User: What surface does this 94-residue minibinder cover on the UbiC transcription regulator-associated domain-containing protein from Falsochrobactrum shanghaiense?

Target: MQRLGVDSRSRVIQSGVEPATSDVAAKLEIREGMPVLRHTALILGDDVPFLLTTRYFPLDLIPDFENRLLRGGSFTALLREEGLGPLQRASTVVGARMPQDEESGLLSCPHNAPLLAVSALGRLPGGRAVEWQHAVMNSLLIRLSFTS

Starting binder: GIQITVTVERLSEEWARLSVRVKFTDAEMEALRKGEPLPDDPLEGDDPSIEVEIPFPRRAPAEAANIARQILEMFFPPLIDQINAQVEAELAKL

Model: It covers a largely hydrophobic sheet face and its rim. A binder strand pairs with the target's edge from Arg143 to Thr147, while a binder helix lies across the face. All structures and outcomes here are predicted rather than measured.

User: Would you expect serine 49 to glycine to loosen the binder's hold?

Model: Yes, the predicted hold loosens. Either residue forms a backbone hydrogen bond with target Thr147, but binder Pro48 loses contact with target Ser148. Glycine's flexibility may unsettle this end of the strand. The starting design remains the running best.

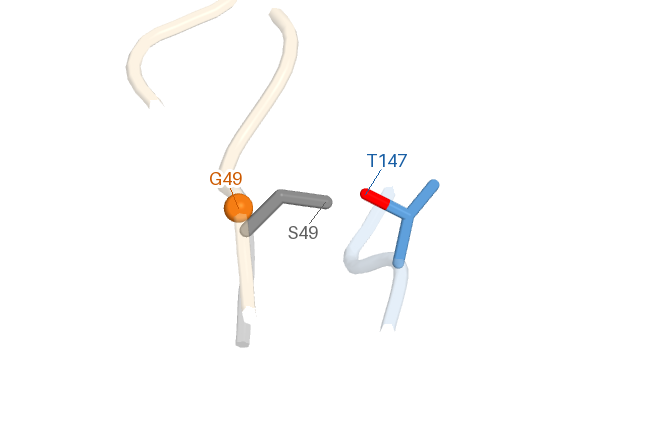
Serine 49 to glycine beside target Thr147, with the old side chain gray, the new orange and target residues blue. Each close-up shows one of several predicted models, with close polar atoms joined by dashes; a bond that most other predictions lack is treated as absent in the text.

User: Predict the consequence of aspartate 47 to serine for target engagement.

Model: Probably stronger engagement, so it carries forward. Aspartate in this loop only grazes target Thr147, and serine grazes Ser148 too. Such faint contacts do not explain the gain.

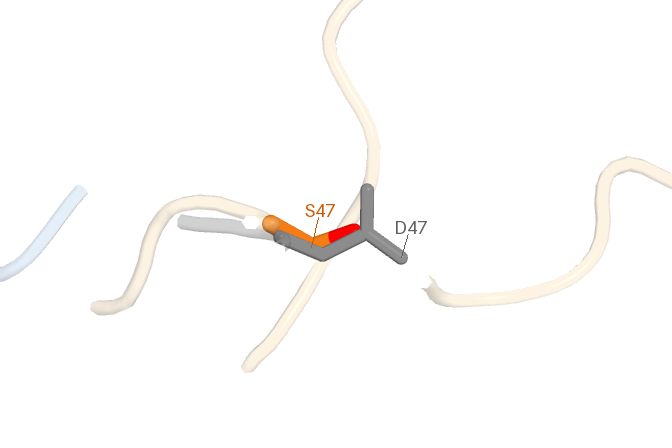
Aspartate 47 to serine, with no target residue close enough to draw.

User: Is a candidate with serine 49 to isoleucine, alanine 60 to threonine and glutamate 63 to alanine stronger or weaker than the running best?

Model: Far weaker, by prediction. Binder Ile49 keeps the strand pairing, but Ala63 loses glutamate's hydrogen bond to the backbone of target Asp46, and binder Thr60 and Arg59 no longer sit snugly against that aspartate. The grip on this target loop may suffer, though no mutation is isolated.

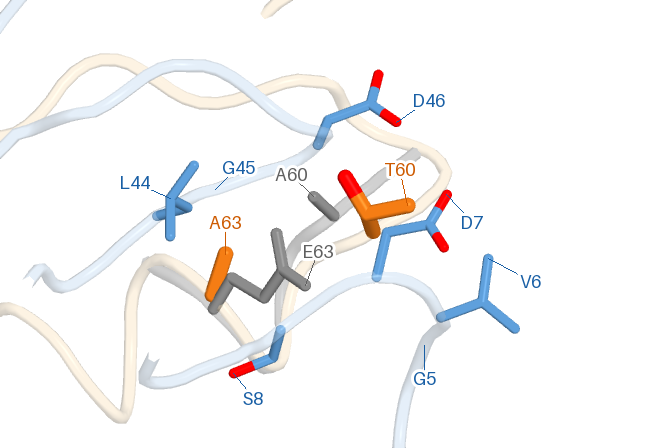
Glutamate 63 to alanine and alanine 60 to threonine near target Ser8, Gly45 and Asp46.

User: Would alanine 62 to phenylalanine, glutamate 63 to lysine and phenylalanine 75 to glycine loosen the hold?

Model: Yes, the predicted hold loosens greatly, and the binder cannot be placed reliably. Binder Ala62 has no stable contact beforehand, whereas Glu63 meets target Leu44 through Asp46 and Phe75 covers target Thr92, Val94 and Val118. Reversing the charge or removing the ring could each contribute.

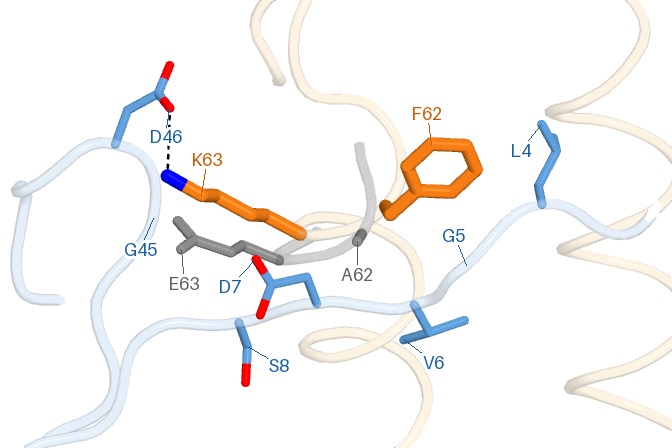
Glutamate 63 to lysine and alanine 62 to phenylalanine near target Leu4, Gly45 and Asp46.

User: What does proline 55 to leucine do to engagement?

Model: It probably strengthens it, and joins the running best. Leucine keeps proline's contact with target Leu141 and adds a backbone hydrogen bond to it. Proline has no amide hydrogen to donate, so replacing it plausibly extends the strand pairing, outweighing some packing lost elsewhere.

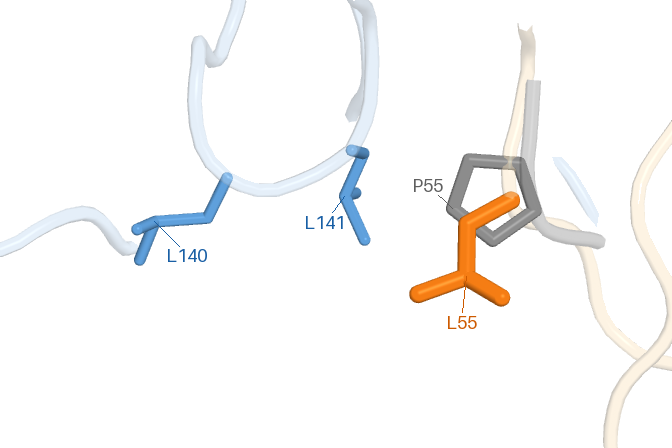
Proline 55 to leucine beside target Leu140 and Leu141.

User: Is the binder stronger or weaker with aspartate 46 to threonine, glutamate 53 to valine and isoleucine 71 to leucine?

Model: Much weaker, as modelled. Binder Thr46 loses a faint touch on target Ser148, Val53 still pairs with target Arg143, and Leu71 keeps target Met137 but loses Ile142. Poorer hydrophobic fit or the missing negative charge beside that arginine might be responsible.

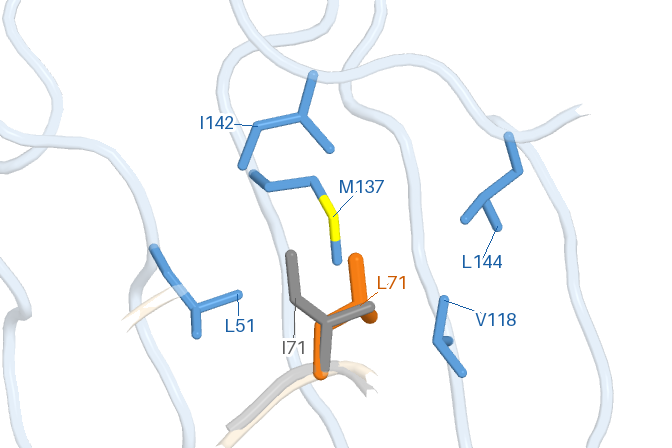
Isoleucine 71 to leucine among target Met137, Ile142 and Leu144.

User: Would aspartate 26 to arginine, proline 42 to glutamate and asparagine 66 to histidine loosen the hold?

Model: No, the predicted hold is about unchanged, so the running best stays. Binder His66 gains target Arg9 while binder Gln70 loses target Ile43, perhaps an even trade. Binder Arg26 merely brushes target Ser148, and position 42 stays out of contact.

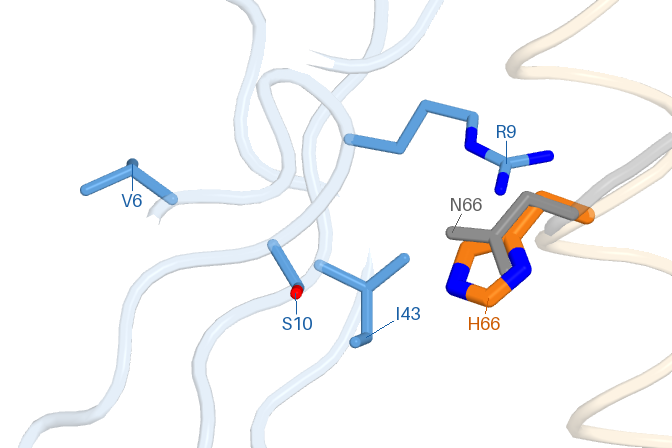
Asparagine 66 to histidine near target Arg9 and Ile43.

User: Predict how glutamate 88 to aspartate affects engagement.

Model: Probably no change, and it is not kept. Unlike glutamate, aspartate forms a salt bridge with target Arg3, but such peripheral pairs may gain little in competition with water.

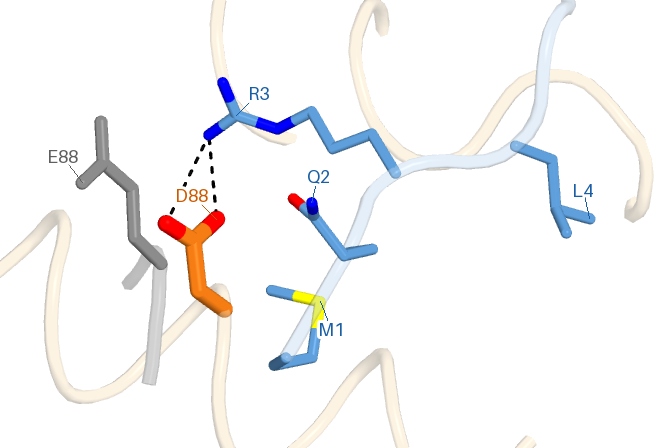
Glutamate 88 to aspartate near target Gln2 and Arg3.

User: Is the proline 77 to lysine candidate stronger or weaker than the running best?

Model: Weaker, in the prediction. Proline rests against target Leu87 and Arg89. Lysine instead hydrogen bonds to target Thr76 and brings positive charge near Arg89, which likely repels it. Binder Glu73 also loses its bond to target Thr76, and binder Asp81 its salt bridge to target Arg80.

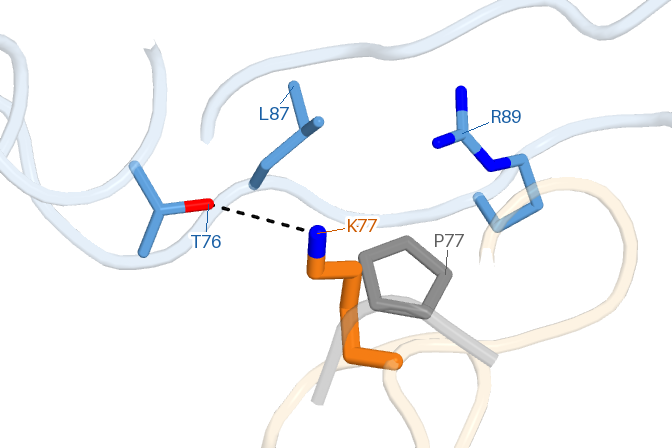
Proline 77 to lysine beside target Thr76, Leu87 and Arg89.

User: Would you expect phenylalanine 56 to asparagine, alanine 62 to lysine and glutamate 63 to asparagine to loosen the hold?

Model: Yes, it is expected to loosen. Binder Asn56 settles against target Phe50 and Lys62 skims target Leu4, but Asn63 loses target Arg9, and binder Pro57 leaves target Asp46 and Phe50. Those losses may dominate, though the mutations cannot be separated.

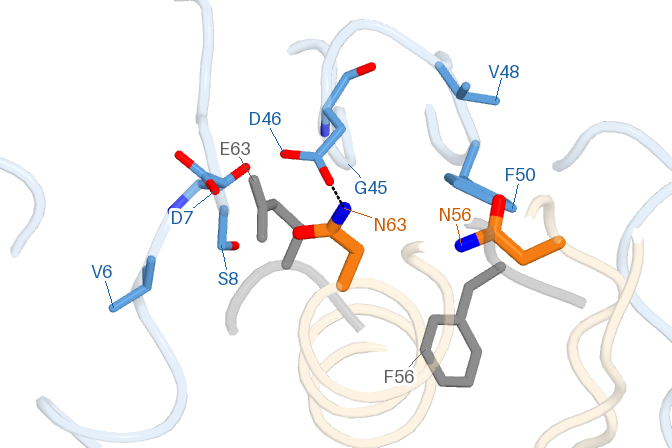
Glutamate 63 to asparagine and phenylalanine 56 to asparagine near target Gly45, Asp46 and Phe50.

User: What follows for engagement from glutamate 88 to arginine?

Model: Probably no change, so it is left behind. Neither side chain holds a target contact, suggesting that charge matters little here.

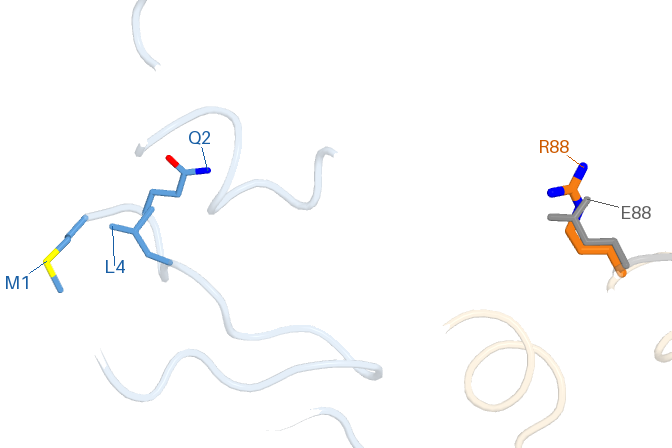
Glutamate 88 to arginine near target Met1, Gln2 and Leu4.

User: Does lysine 34 to leucine make a stronger or weaker binder?

Model: Neither, it is predicted about level with the running best, which stays. Leucine gives up only a glancing contact with target Gln88.

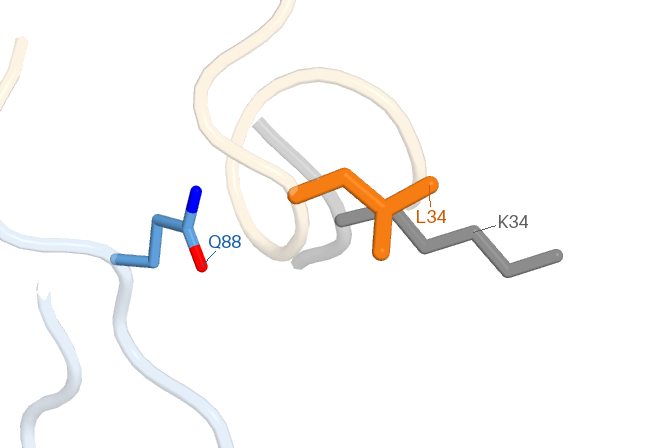
Lysine 34 to leucine near target Gln88.

User: Would proline 57 to arginine loosen the hold?

Model: No, the computed hold is much the same, and proline stays. Arginine adds a salt bridge with target Asp46 but gives up proline's contact with target Phe50, and these may cancel.

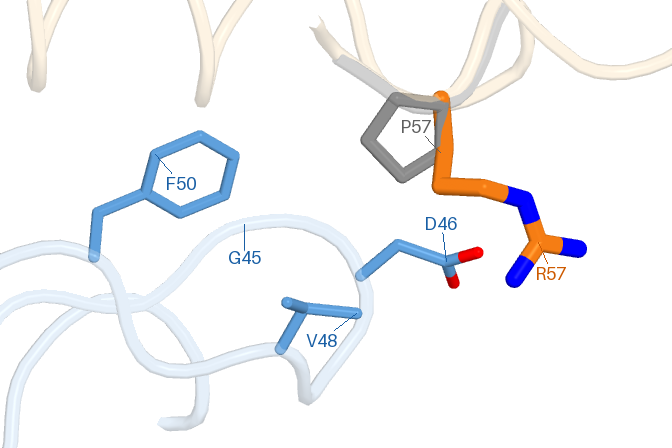
Proline 57 to arginine beside target Asp46 and Phe50.

User: Predict engagement with serine 49 to asparagine, glutamate 63 to aspartate and phenylalanine 75 to histidine.

Model: Probably far weaker. Binder Asn49 keeps the strand pairing, and Asp63 trades target Arg9 for a bond to the backbone of target Asp46. Binder His75 retains target Thr92 but loses Val94 and Val118. A polar ring likely suits those valines poorly, although its share of the loss is unknown.

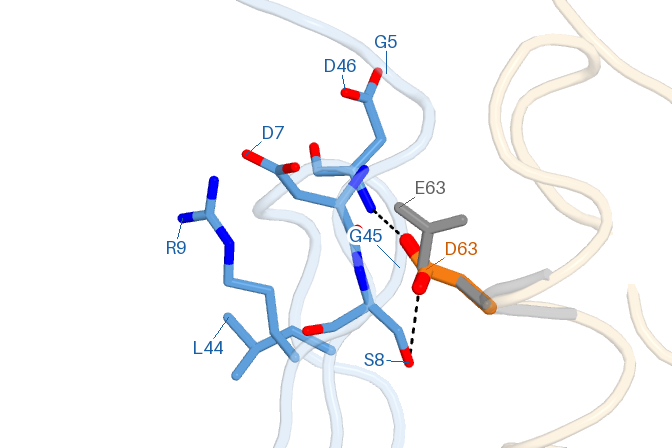
Glutamate 63 to aspartate near target Arg9, Gly45 and Asp46.

User: Is phenylalanine 75 to leucine alone stronger or weaker than the running best?

Model: Weaker, as predicted. The ring lies against target Thr92, Val94 and Val118, while leucine only just reaches target Thr92 and Leu144. This patch seems to need bulk as well as hydrophobicity.

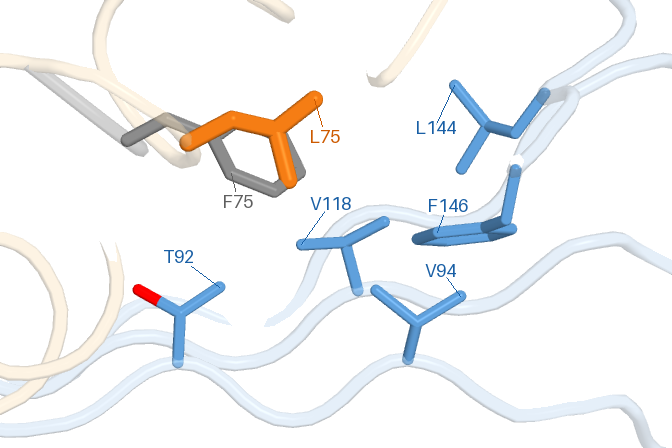
Phenylalanine 75 to leucine among target Thr92, Val94, Val118 and Leu144.

User: Would alanine 92 to serine loosen the hold?

Model: No, the modelled hold is about the same, and alanine stays. Neither residue makes a lasting target contact from this helix position.

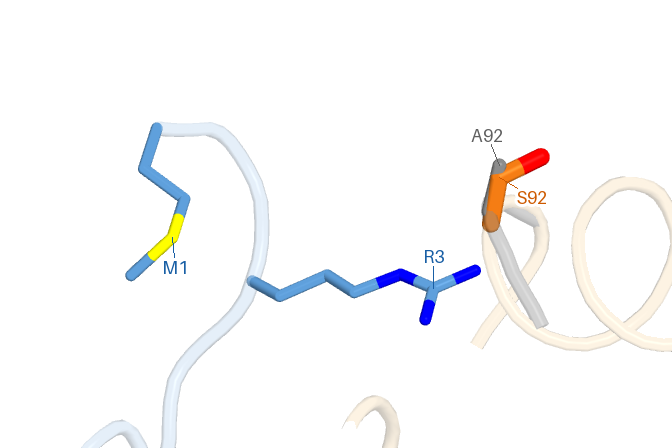
Alanine 92 to serine near target Met1 and Arg3.

User: What do proline 42 to glutamate, asparagine 66 to histidine and arginine 69 to glutamate do to engagement?

Model: They probably strengthen it, and all carry forward. Binder His66 leans on target Arg9, where asparagine only skims target Ile43. Neither new glutamate makes a stable contact, but binder Glu73 gains a salt bridge with target Arg89, despite nearing the like charge of target Glu131. The first two mutations bring no gain alongside aspartate 26 to arginine, so replacing binder Arg69, which just brushes target Ser74, may matter, but it is never tested alone.

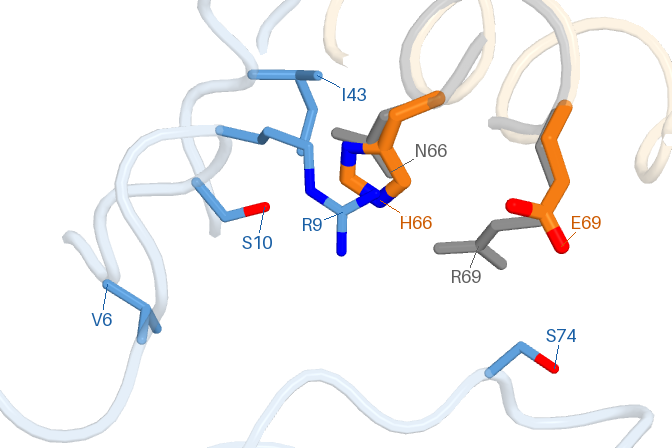
Asparagine 66 to histidine and arginine 69 to glutamate near target Arg9, Ile43 and Ser74.

User: Is a candidate with glycine 35 to tyrosine, serine 49 to histidine and methionine 74 to aspartate stronger or weaker?

Model: Far weaker by prediction, with no trustworthy bound arrangement. Beforehand, binder Gly35 grazes target Gln88, Ser49 pairs with target Thr147, and Met74 nestles among target Val118, Ser119, Ala120, Gln133 and Ala135. Burying a charge in that pocket is likely costly, though the other mutations may contribute.

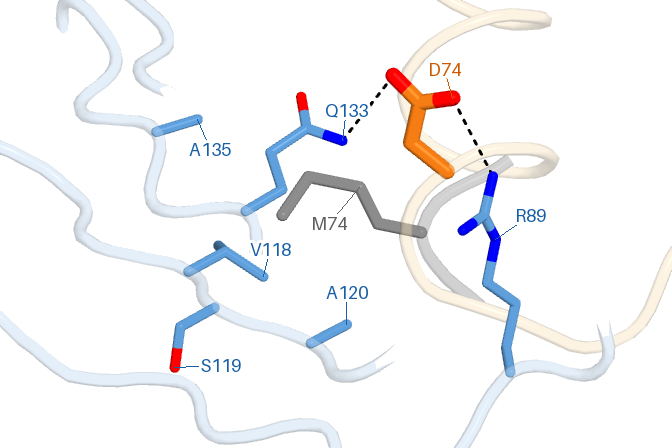
Methionine 74 to aspartate among target Val118, Ala120, Gln133 and Ala135.

User: Which design is best overall?

Model: It combines proline 42 to glutamate, aspartate 47 to serine, proline 55 to leucine, asparagine 66 to histidine and arginine 69 to glutamate. Its predicted binding is far better than the start's, with a confidently modelled interface.

Final binder: GIQITVTVERLSEEWARLSVRVKFTDAEMEALRKGEPLPDDELEGDSPSIEVEILFPRRAPAEAAHIAEQILEMFFPPLIDQINAQVEAELAKL

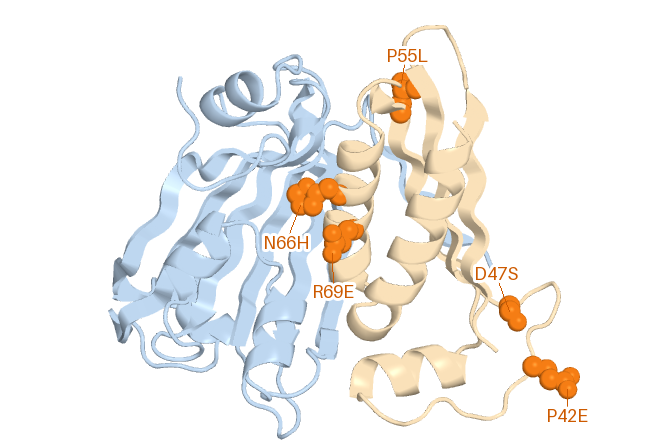
The whole final complex, with the target pale blue, the binder pale orange and side chains that differ from the start as orange spheres.

User: What does this target want from a binder?

Model: The predictions favor a binder strand from Ser49 to Leu55 paired with the target's edge, ending in a residue that can donate a backbone hydrogen bond. Hydrophobic Ile50, Val52 and Ile54 line that strand, and acidic Glu53 faces target Arg143.

On the binder helix, they favor nonpolar Ile67, Ile71 and Met74 over the sheet, with a large hydrophobic ring at 75. At the rim, the best design sets binder Glu63 and His66 against target Arg9, and acidic Glu73 and Asp81 against target Arg89 and Arg80. Binder positions 34, 57, 88 and 92 tolerate the substitutions tried.

The predictions argue against glycine at binder position 49, proline at 55, leucine at 75 and lysine at 77. They also caution against replacing binder Glu63 or putting a charge at 74, though that evidence comes only from combined mutations.